Engineer: How does an antibody grip a surface crowded with charged side chains, which resist losing their water, and only a few hydrophobic footholds? That is the problem at this site on an AsnC family transcriptional regulator from Paracoccaceae.

The target is: MTTCVYIQLRCKPGTTYKVAEEIALREIHSELYSTSGEYDLLMKLYIPGDADVGKYINENLLSIPGIERSLTTITFKAF

The starting Fv is: VH: EVQLQQSGADLVKPGASVKLSCTASGFTSTNFVIHWVKQRPEQGLEWIGRILVGAGLTKYDPKFQGKATITTDTSSNTAYLQLSSLTSEDTAVYYCASKAHHQPLFFSYWGQGTSVTVSS VL: DIQMTQSPASLSASVGETVTITCRASGNIYGNLAWYQQKQGKSPQLLVYSASNLADGVPSRFSGSGSGTQYSLKINSLQPEDFGSYYCQHMNANLTTFGGGTKLEIK

Predicted structure:
Amino acid sequence: MTTCVYIQLRCKPGTTYKVAEEIALREIHSELYSTSGEYDLLMKLYIPGDADVGKYINENLLSIPGIERSLTTITFKAF
Amino acid sequence: EVQLQQSGADLVKPGASVKLSCTASGFTSTNFVIHWVKQRPEQGLEWIGRILVGAGLTKYDPKFQGKATITTDTSSNTAYLQLSSLTSEDTAVYYCASKAHHQPLFFSYWGQGTSVTVSS
Amino acid sequence: DIQMTQSPASLSASVGETVTITCRASGNIYGNLAWYQQKQGKSPQLLVYSASNLADGVPSRFSGSGSGTQYSLKINSLQPEDFGSYYCQHMNANLTTFGGGTKLEIK
């Protein structure tokens, strides 16, 4: 069983595409888009059901150079 | 449907180099990752590394640093595995593999394998 | 880096028997584990992903289970086509590691 989460990432100026390429190489995302507004990337991913969501994200995503902020939205029910 | 087509078998001499290819079709994204896996005769599977075909970024198992070089030709959706300074330890079948687009990080698609034989 | 210890290395069984293959990880892998079947001379094929999910087309006699560091592949009521080699695999954002494999032979 997996948990669907959405993550918005704010990247250091000039690093957004490098961050996106590293995410793509790691294959951790289901969907990944560049976005306008306060955040630079919007990512959808599935986290293993027995994982600590915060620890999983910290270990698999936040080590990527260039990420300044993240906002994780945990989903519960799809309609 | 995703298909991975690999180059044909090679017989090569010790000390030489070989370059294997893996051509992908059926991907809906222009950026996808190809993985390379080694299997020596009667032995298990070893991951060599991966490449983001669209950008050419790579990651290797440390065991294969200096032995393997993974490259790409994005115009033909092809990944290459070059093996240098060949020894008998490099005799193996080499597979390329990829995950399904919307699936977790596991290999749904495998190439048919390329046999490399290193002999005098 | 996570190490995968797969056991047994070889296993003999008869058609109709039930067998279990195990993988132990050197640290918590949070269910990020797959099982592959490889018949002689063929490419590996995905059987189970994310520890317990059957890949498309895989018969229900196969099942995966486990959490944390301990994972198992169970094959109920072995069929002639089930003999071959089995591998577990862990993948994270950095590296991919296979277990040493289990050769399942007809008794």
């Amino acid at each position: 069983m997996t948990t669907c989460v959405y993550i918005q990432l704010r990247c250091k100026p000039g690093t957004t595409y490098k961050v996106a390429e590293e995410i793509a190489l790691r294959e951790i995302h289901s969907e990944l888009y560049s976005t306008s507004g306060e955040y630079d990337l919007l990512m959808k991913l599935y986290i293993p059901g027995d994982a600590d969501v915060g620890k999983y994200i910290n270990e698999n995503l936040l080590s990527i150079p260039g990420i300044e902020r993240s906002l994780t939205t945990i989903t519960f029910k799809a309609f | 449907e995703v298909q991975l087509q690999q180059s044909g078998a090679d017989l090569v001499k010790p000390g030489a180099s070989v370059k294997l290819s893996c051509t992908a079709s059926g991907f809906t994204s222009t950026n996808f990752v190809i993985h390379w896996v080694k299997q020596r005769p009667e032995q298990g599977l070893e991951w060599i590394g991966r490449i983001l075909v669209g950008a050419g970024l790579t990651k290797y198992d440390p065991k294969f640093q200096g032995k393997a070089t993974i490259t790409t030709d994005t115009s033909s959706n092809t990944a290459y595995l070059q093996l240098s300074s060949l020894t008998s330890e490099d005799t193996a079948v080499y597979y390329c593999a990829s995950k399904a687009h919307h699936q977790p990080l596991f290999f749904s698609y495998w190439g048919q394998g390329t046999s490399v034989t290193v002999s005098s | 880096d996570i190490q995968m210890t797969q056991s047994p290395a070889s296993l003999s069984a008869s058609v109709g028997e039930t067998v279990t293959i195990t993988c132990r990880a050197s640290g918590n892998i949070y269910g990020n584990l797959a099982w592959y079947q490889q018949k002689q001379g063929k490419s590996p094929q995905l059987l189970v992903y994310s520890a317990s999910n059957l890949a498309d087309g895989v018969p229900s006699r196969f099942s995966g289970s486990g959490s944390g560091t301990q994972y198992s592949l169970k094959i109920n009521s072995l069929q002639p086509e089930d003999f071959g080699s089995y591998y577990c695999q862990h993948m994270n954002a950095n590296l991919t590691t296979f277990g040493g494999g289990t050769k399942l032979e007809i008794k």

Analyst: Every structure and binding effect here is inferred by computation, not observed. H: and L: mark the antibody's heavy and light chains, each numbered sequentially; target residues have no prefix.

Engineer: The first round tries H:L105->Y, L:Y30->W and L:N94->Y. H:L105 has no lasting contact, L:Y30 touches A51 and hydrogen-bonds to K55, and L:N94 grazes R26.

Analyst: Predicted binding is about unchanged, so the start remains the baseline. H:Y105 hydrogen-bonds to N60, and L:Y94 to S63 and the E59 backbone. Losing the K55 bond may offset these gains.

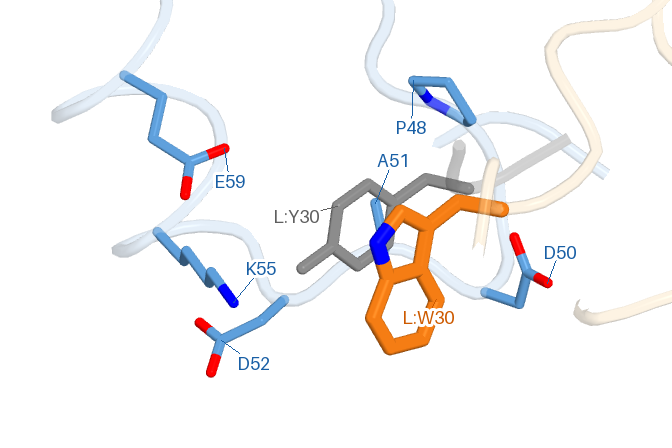
L:Y30->W near A51 and K55, with the old side chain gray, the new orange and target residues blue. Dashes in these pictures mark polar contacts in a single prediction; a bond that most other predictions lack is treated as absent in the text.

Engineer: What about H:R50->K, H:L52->R and H:L57->Y? H:R50 hydrogen-bonds to the L25 backbone, H:L52 covers E21, A24 and L25, and H:L57 touches E21.

Analyst: Predicted binding is weaker, with no reliable docking geometry. Together the mutations may disturb the fit against this helix.

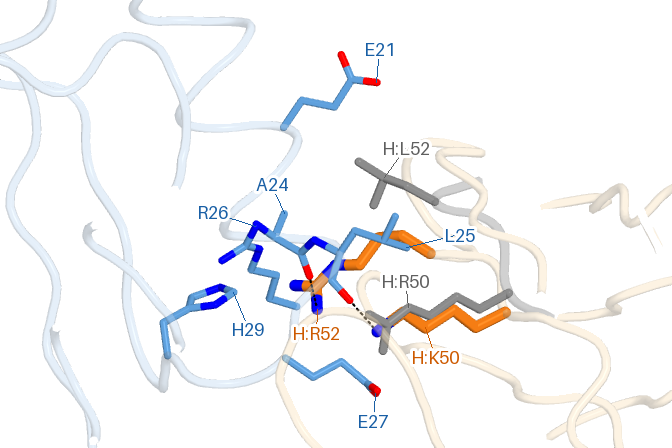
H:L52->R and H:R50->K near E21, A24 and L25.

Engineer: And L:Y30->L with L:G31->Y? The original tyrosine meets A51 and K55; the glycine brushes D50.

Analyst: It is a comparable predicted binder, so the baseline stays. L:Y31 rests against P48 and hydrogen-bonds to D50, while L:L30 only skims P48, plausibly an even trade.

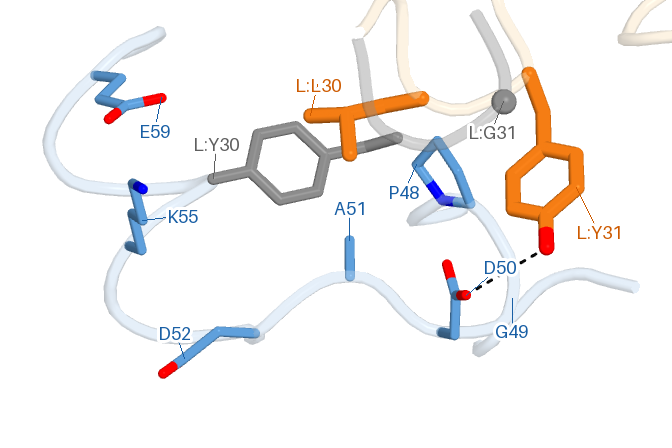
L:Y30->L and L:G31->Y near P48, D50 and K55.

Engineer: Next are H:L52->N, H:L57->F, H:T58->S and L:N94->S. Both leucines touch E21, while H:T58 grazes L25 and L:N94 grazes R26.

Analyst: This is a far poorer predicted binder, and its placement is uncertain. Polar asparagine may cover A24 and L25 less well than H:L52.

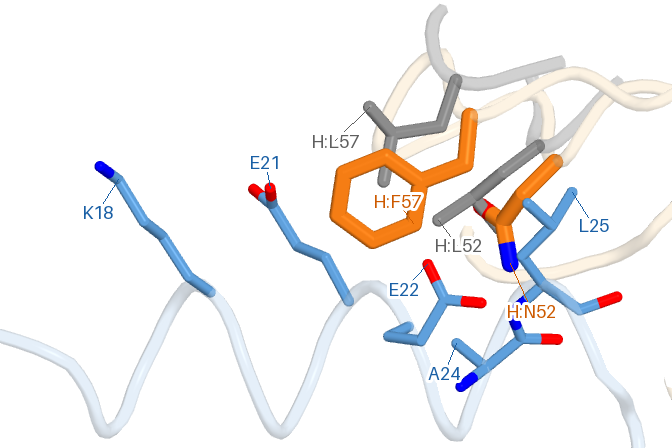
H:L57->F and H:L52->N overlaid on the baseline pose near E21 and L25.

Engineer: How about H:R50->Y, H:L57->V, L:G31->R and L:A93->G? The first three meet L25, E21 and, faintly, D50; L:A93 lies against R26 and N60.

Analyst: Predicted binding is much weaker. No dependable pose emerges, though removing the arginine that bonds to L25 could contribute.

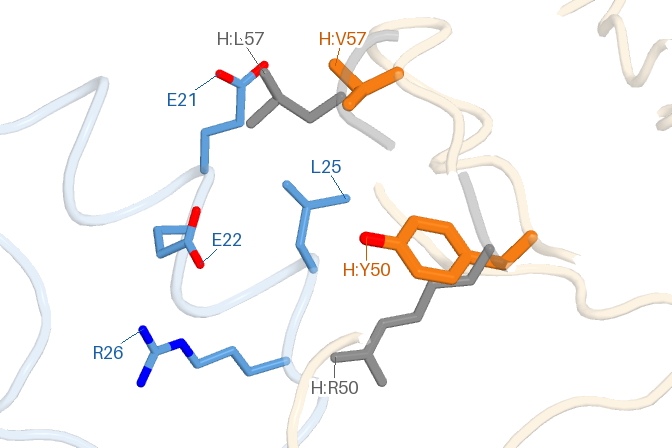
H:R50->Y and H:L57->V near E21 and L25.

Engineer: What of H:K99->R and L:N94->H? The lysine leans on E27, and the asparagine brushes R26.

Analyst: Predicted binding is stronger, and both enter the baseline. H:R99 forms a salt bridge with E27 and hydrogen-bonds to the E27 and H29 backbones, while L:H94 only skims R26 and E59. Arginine's broad guanidinium can serve several acceptors at once, a plausible benefit, though neither mutation is tested alone.

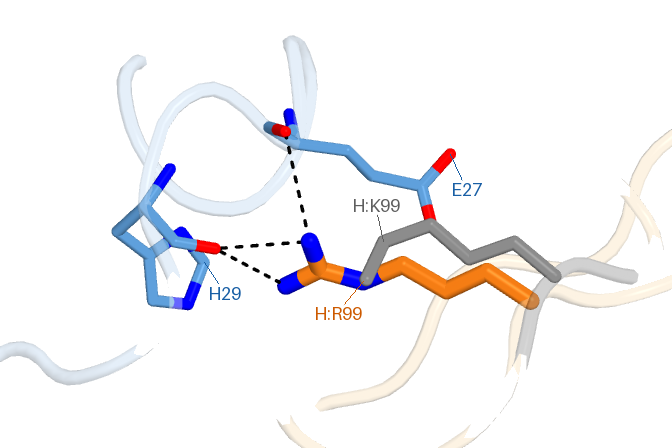
H:K99->R near E27 and H29.

Engineer: Then H:H35->Y and H:L57->Y? H:H35 hydrogen-bonds to E27; H:L57 now touches E21 and L25.

Analyst: The pair makes a much poorer predicted binder, without trustworthy contacts. The larger rings may crowd E27 or the helix.

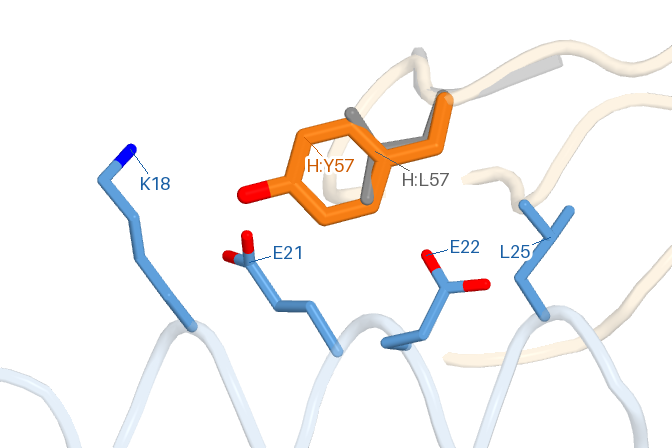
H:L57->Y overlaid on the baseline pose near E21, E22 and L25.

Engineer: Consider H:V33->R, H:H102->R and L:S52->D. H:V33 sits against L25 and E27, H:H102 grazes S30 and E31, and L:S52 grazes M1.

Analyst: Predicted binding is far weaker, with the pose unresolved. Despite the nearby acid, arginine may not fit the valine's space.

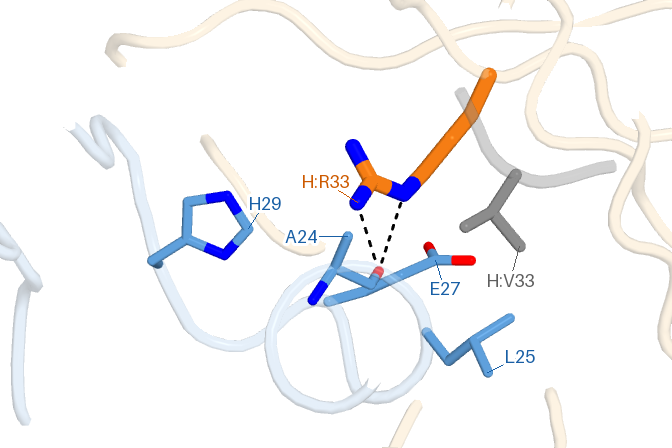
H:V33->R near L25 and E27.

Engineer: And H:L52->F, H:R99->K and L:Y30->F? H:L52 covers E21, A24 and L25, H:R99 holds E27 and H29, and L:Y30 meets P48 and A51.

Analyst: That gives a far poorer predicted binder with no settled placement. Giving up the arginine's bonds may compound crowding at H:52.

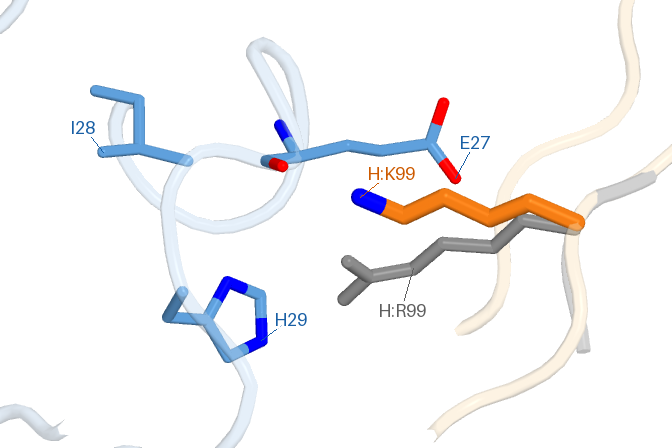
H:R99->K overlaid on the baseline pose near E27 and H29.

Engineer: What about H:A55->S, L:S50->K, L:N92->D and L:L95->T? H:A55 touches E21, L:S50 brushes T2, and the others lack stable contacts.

Analyst: It is a better predicted binder, and all four join the baseline. H:S55 still touches E21, L:K50 skims Y46, and L:D92 skims R26 and I28. Elsewhere H:L52 loses L25, but H:P104 reaches I28 and S30, and H:L105 bonds backbone to backbone with E27. The benefit may come indirectly, through a better-seated CDR-H3.

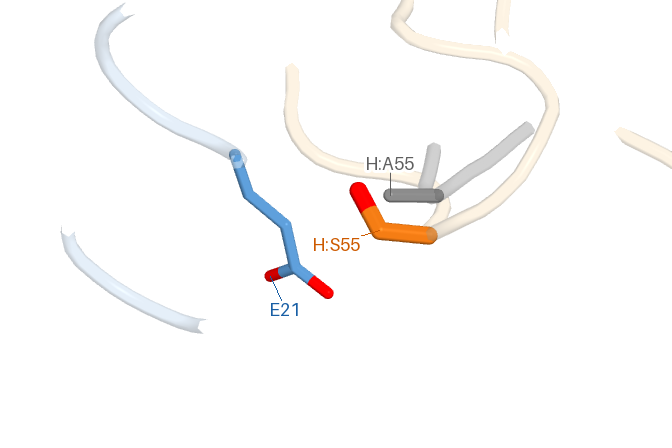
H:A55->S near E21.

Engineer: Now H:L52->R and L:N32->L? H:L52 rests on E21 and A24; L:N32 just reaches P48.

Analyst: Predicted binding is much weaker, and the geometry is unclear. Arginine could pair with E21, but perhaps fits less snugly than leucine.

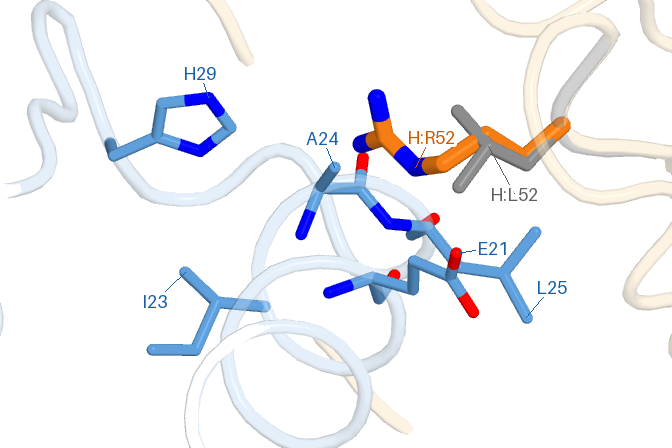
H:L52->R overlaid on the baseline pose near E21 and A24.

Engineer: How do H:V33->P, H:S55->D and L:A93->P fare? H:V33 meets L25 and E27, H:S55 meets E21, and L:A93 meets R26 and N60.

Analyst: They make a far poorer predicted binder that cannot be placed reliably. Prolines may distort the loops, and aspartate may repel E21.

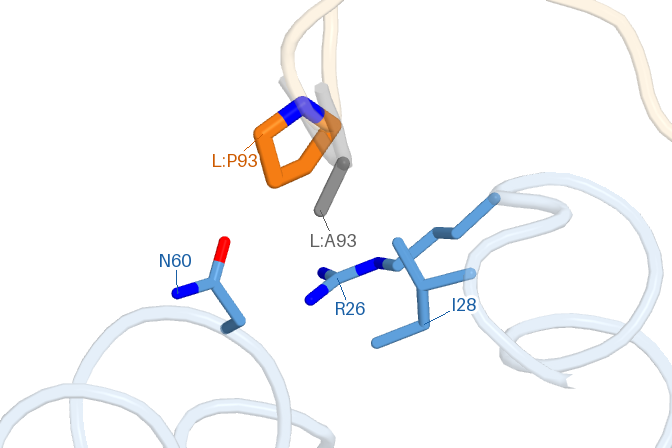
L:A93->P overlaid on the baseline pose near R26 and N60.

Engineer: And H:S55->A, L:H94->Y and L:T96->S? H:S55 touches E21, L:H94 now hydrogen-bonds to the E59 backbone, and L:T96 has no regular partner.

Analyst: Predicted binding is weaker. Both contacts survive and H:L52 regains L25, but H:L57 loses L25 and L:A93 slips off N60. Small loop shifts may be responsible.

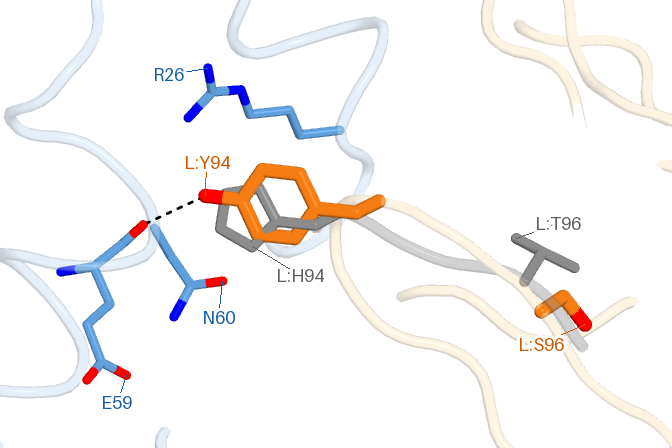
L:H94->Y and L:T96->S near R26, E59 and N60.

Engineer: Take H:R50->K, H:L52->K, H:P104->R and H:L105->V. The first two engage the helix from E21 to L25; the others hold E27, I28 and S30.

Analyst: The result is a poorer predicted binder. H:K50 keeps the L25 bond and H:K52 gains a salt bridge with E21, but H:R104 moves to Y46, H:V105 disengages, and H:R99 loses its H29 bonds. Loosening CDR-H3 probably outweighs the new charge pair.

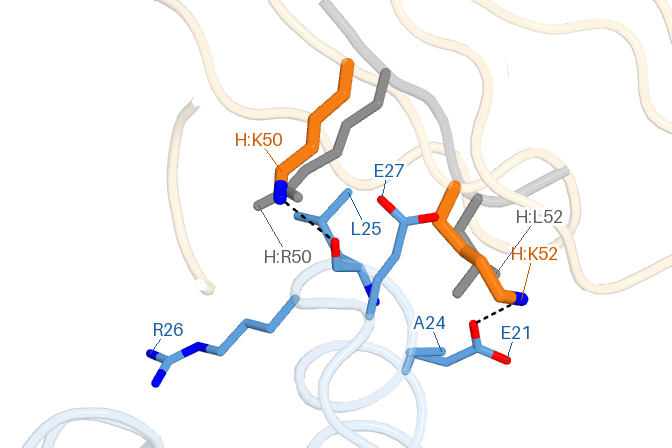
H:L52->K and H:R50->K near E21, A24 and L25.

Engineer: What of H:I51->S, H:H102->S and H:L105->K? H:I51 grazes L25, H:H102 bonds to the S30 backbone and touches E31, and H:L105 holds E27 and I28.

Analyst: Predicted binding is far weaker. H:S102 lets go, H:K105 only brushes E27 and Y56, and H:R99 and H:P104 lose contacts too. These loop residues appear to support one another.

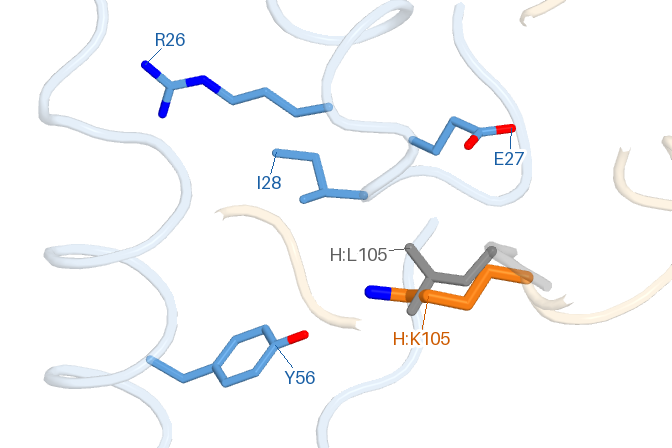
H:L105->K near E27, I28 and Y56.

Engineer: Then H:L52->N, H:S55->T, H:L57->Y and L:K50->G? The heavy-chain trio surrounds E21, with H:L57 also on E22 and L25; L:K50 skims Y46.

Analyst: A much poorer predicted binder results, with no convincing pose. Replacing both leucines may spoil the match to the helix.

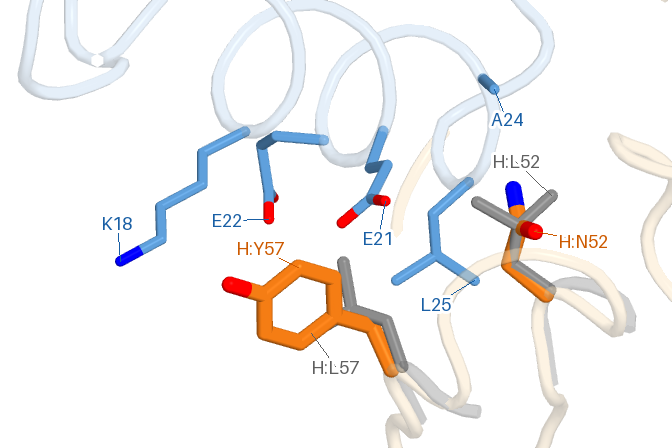
H:L57->Y and H:L52->N overlaid on the baseline pose near E21, E22 and L25.

Engineer: How about H:R50->Y, H:L52->F, H:L105->H and L:H94->R? H:L52 touches E21 and A24; the others bond to the L25, E27 and E59 backbones, respectively.

Analyst: Predicted binding is far weaker, leaving the contacts undetermined. Rigid rings may be hard to accommodate beside the helix.

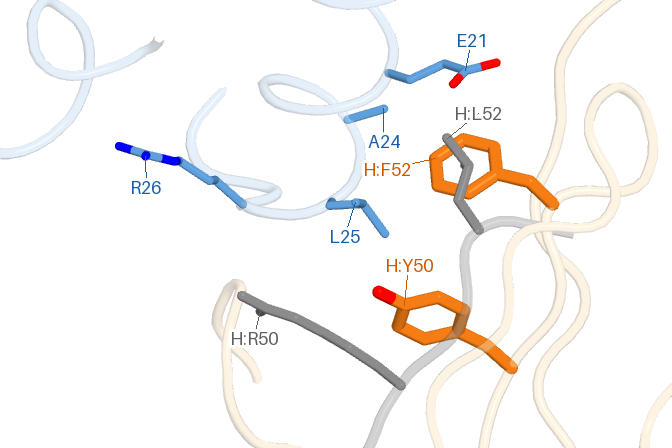
H:L52->F and H:R50->Y near E21, A24 and L25.

Engineer: And H:F107->W, L:K50->S and L:M91->A? H:F107 has no persistent contact, L:K50 grazes Y46, and L:M91 grazes E27.

Analyst: Predicted binding is stronger, so all three are kept. None of the new residues steadily touches the target, so the contacts don't explain the gain.

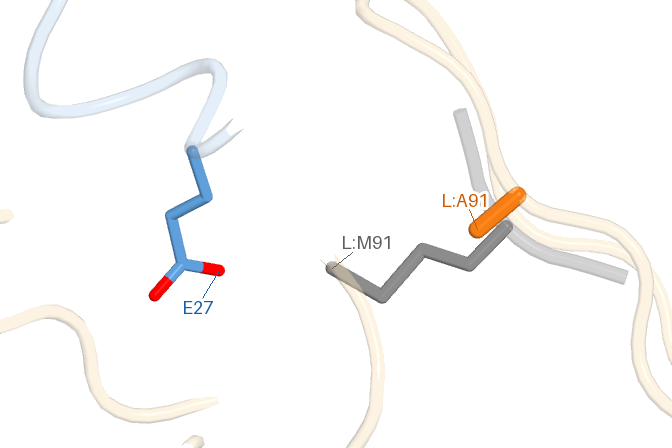
L:M91->A near E27.

Engineer: Which design is best overall?

Analyst: That one, a far better predicted binder than the start, with a confidently modelled interface. It carries H:A55->S, H:K99->R, H:F107->W, L:M91->A, L:N92->D, L:N94->H and L:L95->T.

Its sequence is: VH: EVQLQQSGADLVKPGASVKLSCTASGFTSTNFVIHWVKQRPEQGLEWIGRILVGSGLTKYDPKFQGKATITTDTSSNTAYLQLSSLTSEDTAVYYCASRAHHQPLFWSYWGQGTSVTVSS VL: DIQMTQSPASLSASVGETVTITCRASGNIYGNLAWYQQKQGKSPQLLVYSASNLADGVPSRFSGSGSGTQYSLKINSLQPEDFGSYYCQHADAHTTTFGGGTKLEIK

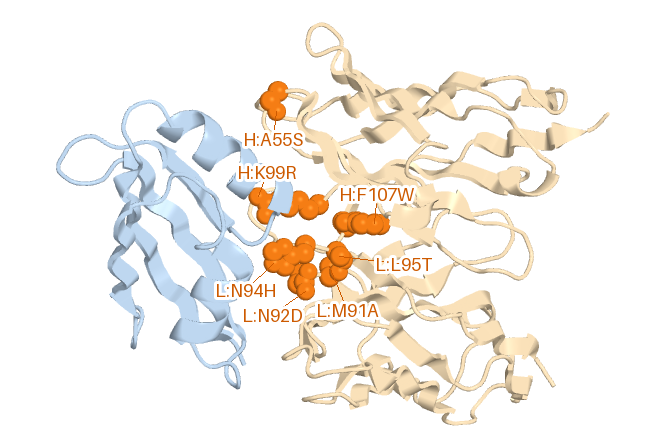
The final complex, with the target pale blue, the binder pale orange and side chains differing from the start as orange spheres.

Engineer: So what does this target want?

Analyst: The predictions favor surrounding E27 with arginine at H:99, a hydrogen-bonding histidine at H:35 and compact valine at H:33. H:H102, H:P104 and H:L105 follow the stretch from E27 to E31, combining backbone bonds with nonpolar cover for I28. Against the helix, they favor arginine at H:50, leucines at H:52 and H:57, and small, neutral serine at H:55. Small L:A93 fits by R26 and N60, and L:H94 bonds to E59, while L:30 appears more tolerant.

They disfavor bulk at H:33 or H:35, aromatics at H:50, H:52 or H:57, polar replacements for H:L52, and changes that unseat CDR-H3. Added positive charge is no general answer to this acidic surface. Because every round combines mutations, each single-position preference remains an inference.